# Tuning a helical minibinder against a DUF1878 protein

The starting design was a 94-residue minibinder that laid its first two helices against a largely helical face of a DUF1878 domain-containing protein from Peptostreptococcaceae.

Target: MCGIDIDIMRKFDFIEFRQDLLFRNTGLDRVLFEYEITRKQYEDLKDLMNNYEVLISKNEEVNHNQFEQDIYNIVIQQSGNTYFVESLVLEFYKQEMYKEVFTSLYAHMDKRKFRSSNFNK

Starting design: DSELERLIERLERFASRLRDALANDPDIDVERAERLLGQRLALIYRVARALGDAERAERYRRAARALIDNPPSPALREYYREVLQAEIDEIDND

Structure prediction before any mutation:
């Protein structure tokens, strides 16, 4: 099969994935749909989140800026988009997935912390 | 060729599911469903062109044009004009 067939198969898989997201319609699915995340990008994101969770579980230092850069390296079309990363990690957290990534790197997004003007994190 | 014919048949079944949901499911996200419908029409057009099926290609090209010319909502107007139109133009110039 020629290169046209490979591109068509990628587009087909993308459309199938988006239809699955549309009908399942969780908060995570809406983020994946809105930011046009491919099935492969989503699998790579899950691998990255798992790798960071392992590092955190071993009490190894993790770097917020490096984490965001690692996300951008997977989802190049969203490079520099901090709102995308924050939405993604929050929706993972709501699904009980990769919770230590949220609590270690994004604790400042806790609603209780945003109620106080004297928030010191 | 038979693999591409199977792809078109699957895409047409996906379209039927989307249209049914748009007509009958009050909880469907209409904007996202309509965007996905446009993406599906463009892909069928591309596959029909690759097959040399001129009649089907023209039918789906016209269907995509109808969405661009008469978008179901203001939110979809910008999406169709910028994204769907550009994709159709790319396929036309292939």
């Amino acid at each position: 099969m020629c290169g046209i067939d490979i591109d068509i198969m990628r587009k087909f898989d993308f459309i199938e994935f988006r239809q699955d997201l549309l009908f399942r319609n969780t908060g995570l699915d809406r983020v994946l749909f809105e930011y046009e995340i491919t099935r492969k990008q989503y699998e790579d994101l899950k691998d990255l989140m798992n790798n960071y969770e392992v590092l955190i579980s071993k009490n190894e230092e993790v770097n917020h800026n490096q984490f965001e850069q690692d996300i951008y390296n997977i989802v190049i079309q969203q490079s520099g988009n901090t709102y995308f990363v924050e939405s993604l990690v929050l929706e993972f957290y709501k699904q009980e997935m990769y919770k230590e990534v949220f609590t270690s790197l994004y604790a400042h997004m806790d609603k209780r912390k945003f109620r106080s003007s004297n928030f010191n994190k | 060729d038979s693999e591409l014919e199977r792809l078109i048949e699957r895409l047409e079944r996906f379209a039927s599911r989307l249209r049914d949901a748009l007509a009958n499911d009050p909880d469907i996200d209409v904007e996202r469903a309509e965007r996905l419908l446009g993406q599906r029409l463009a892909l069928i057009y591309r596959v029909a062109r690759a097959l040399g099926d001129a009649e089907r290609a023209e039918r789906y090209r016209r269907a995509a044009r109808a969405l661009i010319d008469n978008p179901p909502s203001p939110a979809l107007r910008e999406y169709y004009r910028e994204v769907l139109q550009a994709e159709i133009d790319e396929i036309d110039n292939d």

All structures and binding outcomes here came from computation, not measurement.

On binder helix 1, L7 and L11 met target F12, while R17, L18 and A21 gathered around target F23. On helix 2, L36 rested against target R18, Q19 and L22, and L43 against target K11, F12 and I15. Each trial made one or more swaps in the parent sequence, meaning the best design so far. Residues belong to the binder unless marked as the target's.

## Trial 1: E82R

E82, on helix 4, had no lasting contact with the target. Taken on its own, E82R appeared to favor predicted binding strongly, and it was carried forward. The arginine formed a salt bridge with target E36, so the gain probably came from offering that acidic residue a positive partner in place of another negative charge.

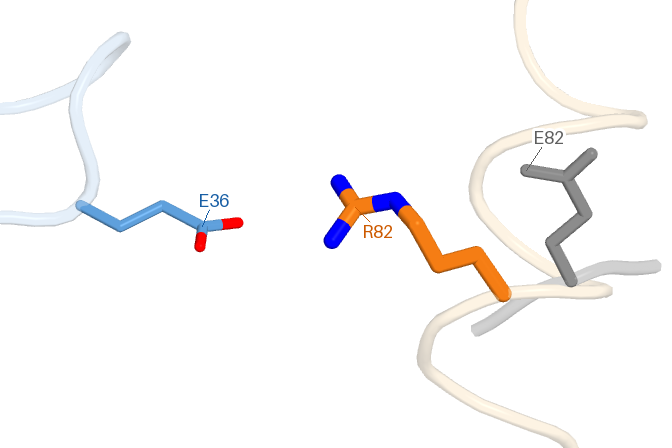
E82R beside target E36, with the old side chain in gray, the new one in orange and the target in blue. The close-ups each come from a single predicted structure, whose polar contacts are dashed; the text goes by what most predictions agree on, which may be fewer bonds.

## Trial 2: I28R

I28, in the loop after helix 1, leaned on target L22 and F23. The I28R variant was predicted to associate far less readily than the parent sequence and was dropped. Arginine hydrogen-bonded to the backbone of target L22, apparently a poor exchange for covering a hydrophobic patch.

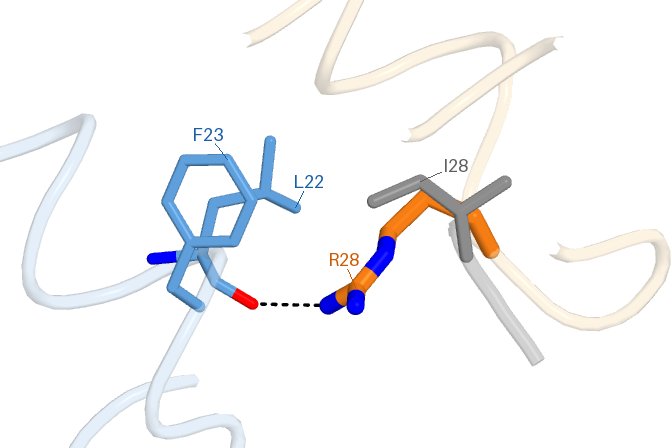
I28R with target L22 and F23.

## Trial 3: E3D/L7Y/Q39R/R82V

On helix 1, E3 touched target I4 and L7 touched target F12. Q39, on helix 2, met target F14 and I15 and hydrogen-bonded to target R18, while R82 paired with target E36. Had these swaps gone ahead, the parent sequence would have been the better predicted binder by far, so it stayed.

The variant could not be placed reliably on the target. Losing the salt bridge and putting arginine beside target R18 were plausible liabilities, but neither was isolated here.

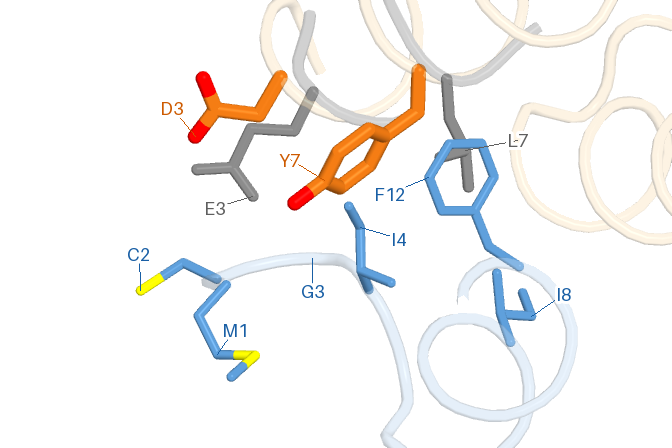
L7Y and E3D laid onto the earlier pose, near target residues including I4, I8 and F12.

## Trial 4: R35Q

R35, on helix 2, formed a salt bridge with target E34 but also sat near positively charged target R18. By itself, R35Q appeared to favor modelled binding, and it joined E82R in the parent sequence.

Glutamine hydrogen-bonded to target R18, as Y79 now did too. Turning a repulsion into a hydrogen bond seemed to be worth more than the lost salt bridge.

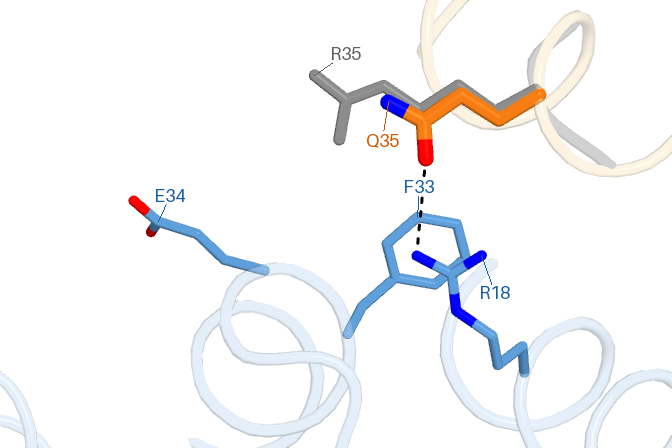
R35Q with target R18, F33 and E34.

## Trial 5: L41Y

L41, on helix 2, made no consistent target contact. The L41Y variant was expected to associate much less readily than the parent sequence and was discarded.

Tyrosine did not engage the target either. Y79 lost its hydrogen bond to target R18 and R40 gained one to target Q19, which hardly explained so large a drop. The bulkier ring may have disturbed the binder's own packing.

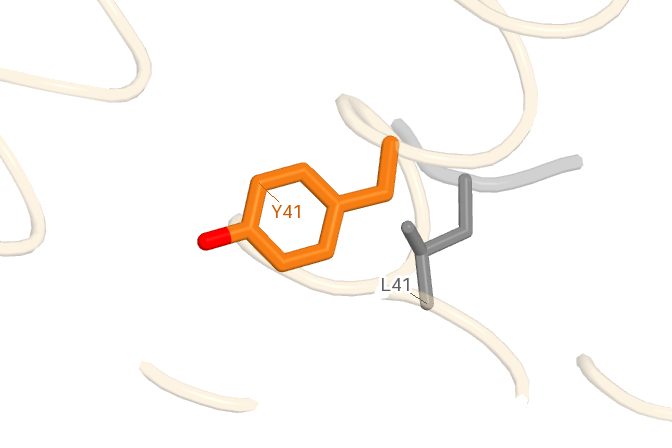
L41Y, with no target residue near enough to draw.

## Trial 6: L4Q/D29E/R46H/E87T

L4 touched target I4, and loop residue D29 grazed target L22. R46, on helix 2, lay against target I8 and near target K11, with which E87 on helix 4 formed a salt bridge. Adopting this set would have meant a far weaker predicted binder, so the parent sequence stood. No dependable bound structure emerged, leaving the responsible swaps unknown.

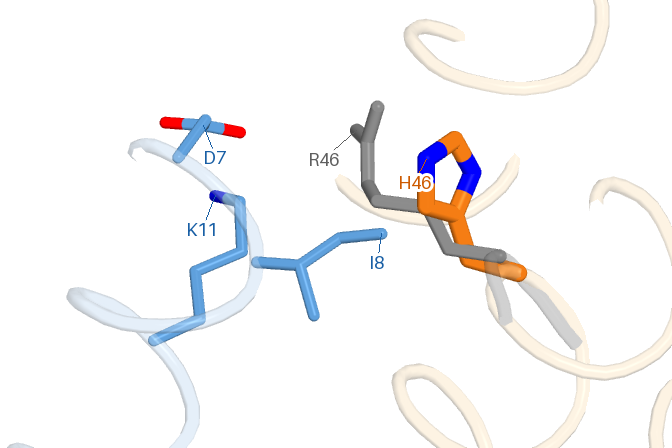
R46H laid onto the earlier pose, with target D7, I8 and K11.

## Trial 7: R82H

R82 held the salt bridge to target E36. Alone, R82H appeared to disfavor computed binding, and arginine was retained. Histidine made no steady target contact, and Y79's hydrogen bond to target R18 also disappeared. Being shorter and mostly uncharged at neutral pH, histidine probably could not sustain the ion pair.

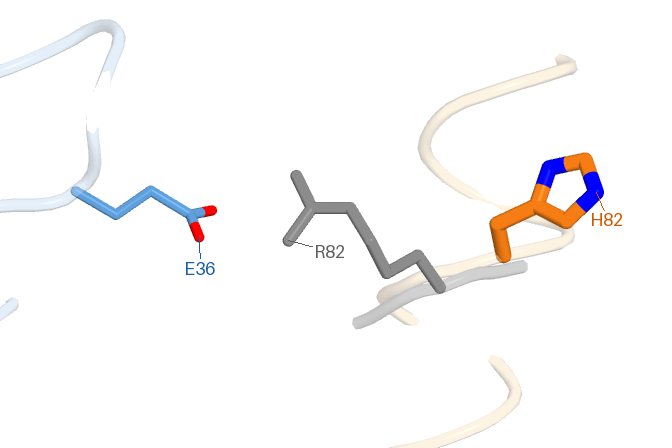
R82H with target E36.

## Trial 8: L43W

L43 nestled among target I8, K11, F12 and I15. The L43W variant was predicted to associate far less readily than the parent sequence and was rejected.

Tryptophan kept those neighbors except target F12. R40 picked up contacts with target I15 and Q19, but Q35 and Q39 both lost their hydrogen bonds to target R18. The large ring likely shifted helix 2 out of its close fit.

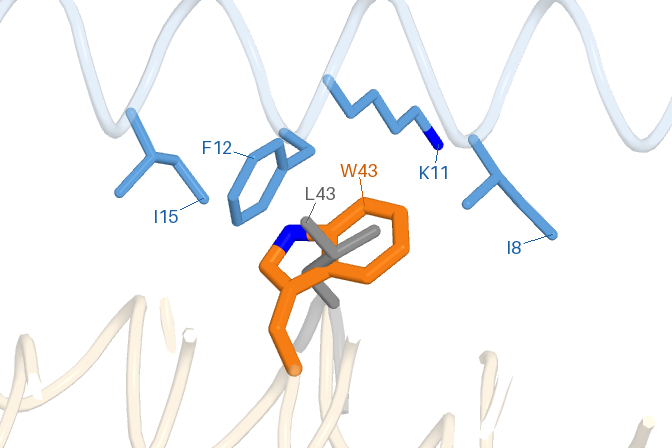
L43W among target I8, K11, F12 and I15.

## Trial 9: E3M

E3, near the start of helix 1, rested on target I4. Had E3M gone ahead, the parent sequence would have been roughly matched as a predicted binder; glutamate stayed. Methionine touched target M1 instead, seemingly trading one peripheral contact for another.

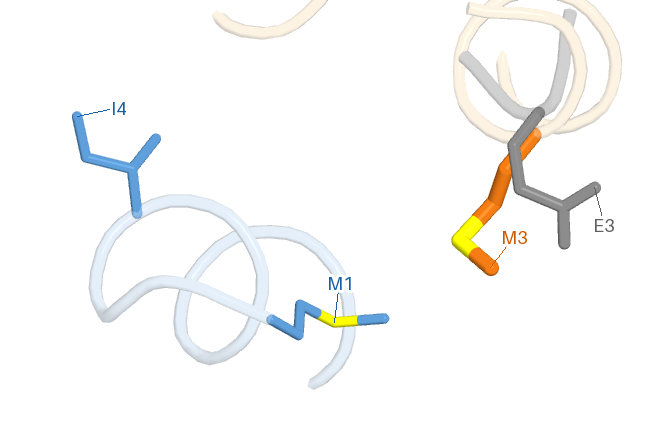
E3M with target M1 and I4.

## Trial 10: R32A

R32, on helix 2, lay against target R30 and F33 and hydrogen-bonded to the former's backbone. In isolation, R32A appeared about neutral for predicted binding and was not adopted. Alanine still touched target F33, and relief from the like charge of target R30 may have offset the lost hydrogen bond.

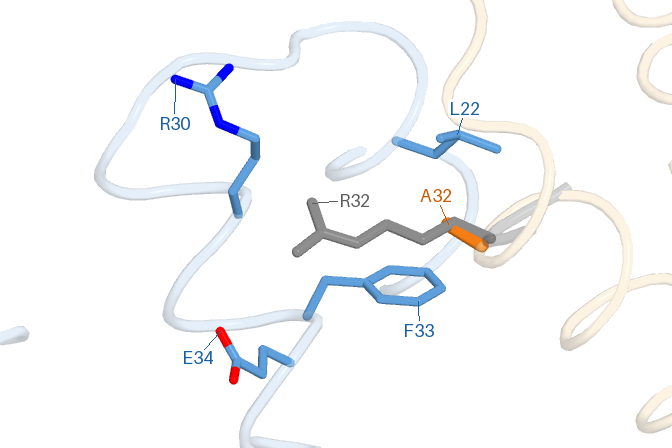
R32A with target L22, R30, F33 and E34.

## Trial 11: Y79Q

Y79, on helix 4, hydrogen-bonded to target R18. The Y79Q variant was computed to associate much less readily than the parent sequence and was set aside.

Glutamine had no stable target contact. Farther away, I28 came off target L22 and F23, and F14 off target F12, suggesting that the aromatic ring had helped seat the whole binder.

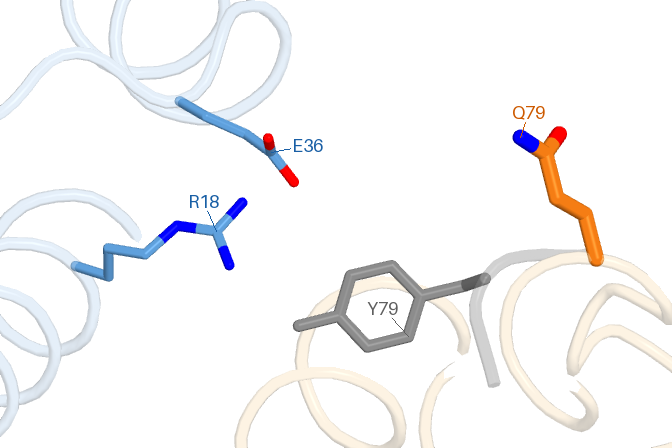
Y79Q with target R18 and E36.

## Trial 12: L36V/L41Y/R46E/R82E

L36 touched target R18, Q19, L22 and F33, while L41 had no regular target partner. R46 sat by target I8 and K11, and R82 paired with target E36. Against this combination, the parent sequence was the better predicted binder and was kept.

Valine reached only target R18 and F33, Y41 stayed off the interface, and position 82 lost its salt bridge. E46 gained one with target K11, though its worth could not be separated out. The drop was milder than for L41Y alone, so the effects may have partly compensated.

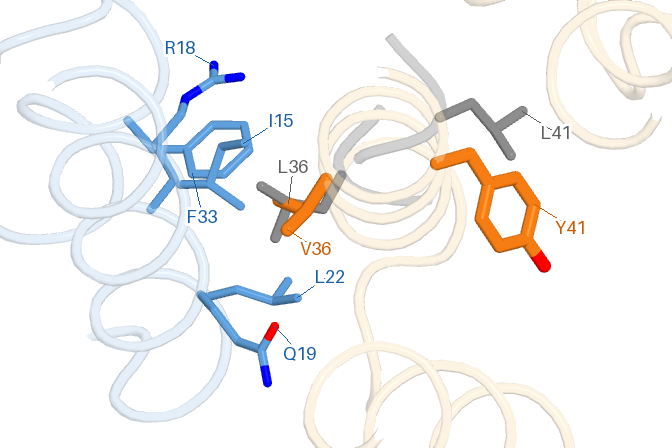
L36V and L41Y, with target I15, R18, Q19, L22 and F33.

## Trial 13: E3I

E3 still rested on target I4. Taken on its own, E3I appeared to leave expected binding about unchanged, and it was not kept. Isoleucine held the same contact, suggesting, as methionine had, that extra hydrophobicity bought little at this edge.

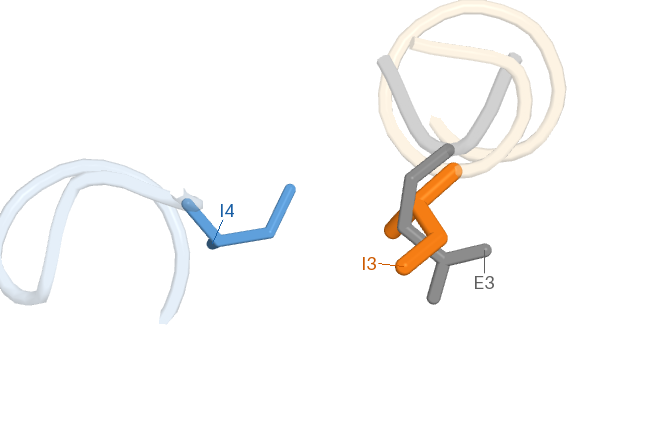
E3I with target I4.

## Trial 14: L7F/A21L/Q39V/R82Q

L7 touched target I4, M9 and F12, and A21 met target F23. Q39 engaged target I15 and R18, and R82 paired with target E36. The variant was predicted to associate far less readily than the parent sequence and was dropped.

Its position on the target was uncertain. Valine could not supply Q39's hydrogen bond, nor glutamine R82's charge, and the larger helix 1 residues may have caused crowding, but no single cause could be assigned.

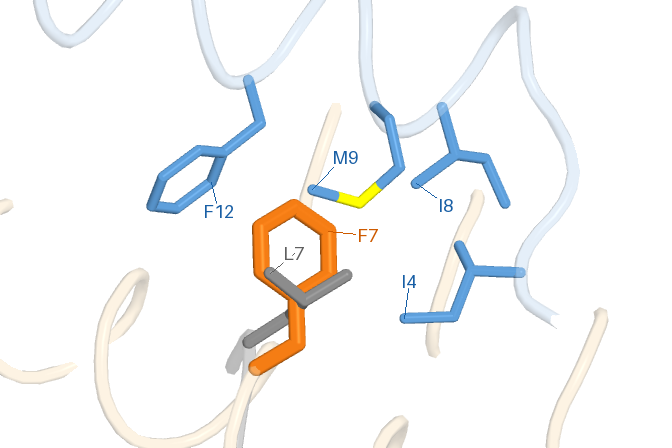
L7F laid onto the earlier pose, with target I4, I8, M9 and F12.

## Trial 15: F14I/L22I/R32A/Y79F

On helix 1, binder F14 touched target F12, E16 and Q19, while binder L22 had no persistent target contact. R32 met target R30 and F33, and Y79 hydrogen-bonded to target R18. With these swaps made, the parent sequence was outperformed as a predicted binder, and all four were carried forward.

I14 settled against target I15 and Q19, and R17 gained a hydrogen bond to target Q19, perhaps using room freed by the departed ring. A32 touched target F33, I22 stayed off the interface, and F79 only brushed target R18 and E36. No swap could claim the gain alone, and R32A had earlier been neutral. Still, Y79's hydroxyl seemed dispensable in this setting.

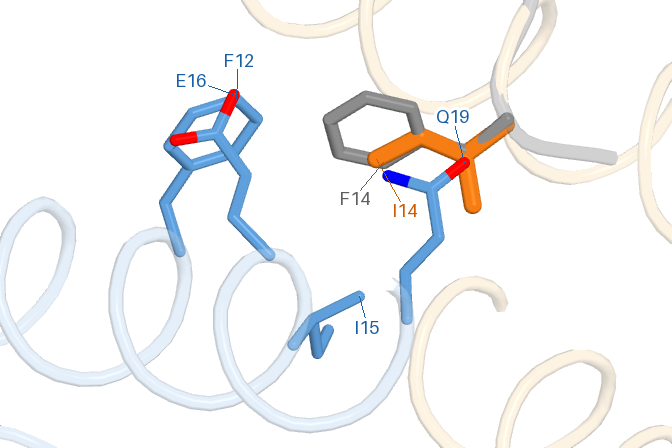
F14I with target F12, I15, E16 and Q19.

## Trial 16: L36A

L36 now sat among target I15, R18, Q19 and F33. By itself, L36A appeared to disfavor modelled binding strongly, so leucine stayed. Alanine merely grazed target L22, and R17 lost its hold on target Q19. A methyl group was probably too small to fill this central site.

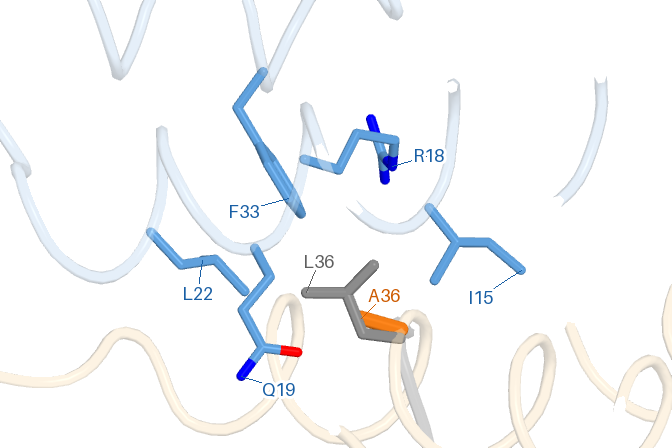
L36A with target I15, R18, Q19, L22 and F33.

## Trial 17: E3I/I28K/L36K/R46M

E3 touched target I4, I28 covered target L22 and F23, L36 filled the site beside target R18, and R46 met target I8. The variant was expected to associate much less readily than the parent sequence and was discarded.

No trustworthy complex was obtained. The lysines were reasonable suspects, since they put charge where hydrophobic side chains had mattered, but neither was tried separately.

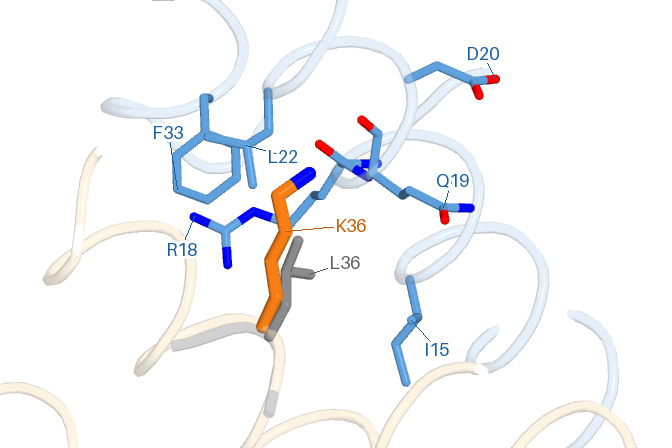
L36K laid onto the earlier pose, near target residues including I15, R18, Q19 and F33.

## Trial 18: L4I/D27S/E87Y/E90Y

L4 touched target I4, and loop residue D27 skimmed target N25. On helix 4, E87 formed a salt bridge with target K11, which E90 only just reached. Had these swaps gone ahead, the parent sequence would have been much the better predicted binder, so it stayed.

Y87 still touched target K11 without the ion pair, Y90 had no steady contact, and S27 remained marginal. Binder positions 3, 4 and 7 all lost target I4. Both the missing charges and the loosened start of helix 1 may have contributed.

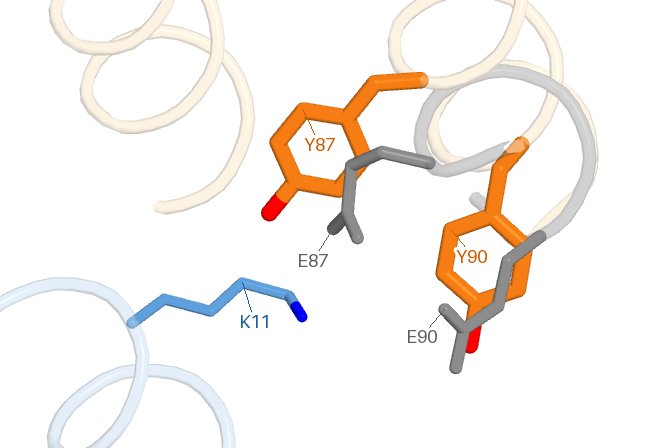
E87Y and E90Y with target K11.

## The resulting design

The best design overall came from trial 15. It carried F14I/L22I/R32A/R35Q/Y79F/E82R and was predicted to bind far better than the start, with a confidently modelled interface.

Final design: DSELERLIERLERIASRLRDAIANDPDIDVEAAEQLLGQRLALIYRVARALGDAERAERYRRAARALIDNPPSPALREFYRRVLQAEIDEIDND

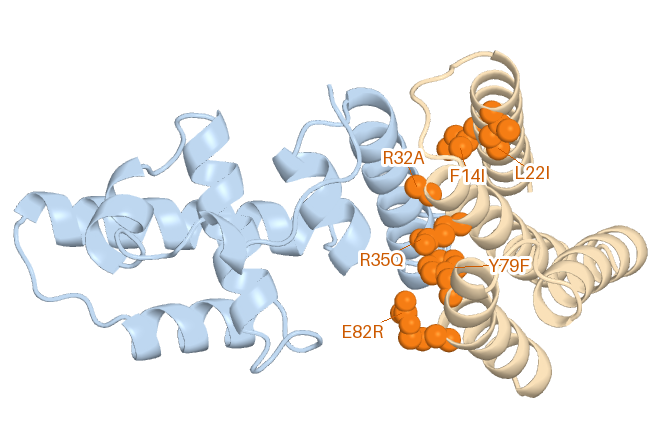
The whole final complex, with the target pale blue, the binder pale orange and side chains that differ from the start as orange spheres.

## What this target wants from a binder

The predictions favored medium-sized aliphatic side chains at the heart of the interface: I28 over target L22 and F23, L36 between target I15 and F33, and L43 against target I8, F12 and I15. Helix 1 extended that cover through L7, L11, I14 and L18.

Around this core, they favored a neutral hydrogen-bonding partner for target R18, as Q35 provided alongside Q39, and a long positive side chain at position 82 for target E36. The best design also kept salt bridges from E87 to target K11 and from R10 to target E16, though neither was tested alone. Position 79 seemed to need an aromatic ring, whereas positions 3 and 32 tolerated the single swaps tried.

The changes to avoid, by these predictions, were adding positive charge at position 28, shrinking L36, forcing a large ring into position 43, and removing the charge of R82. The same caution applied to tyrosine at position 41, even though that site made no steady contact with the target.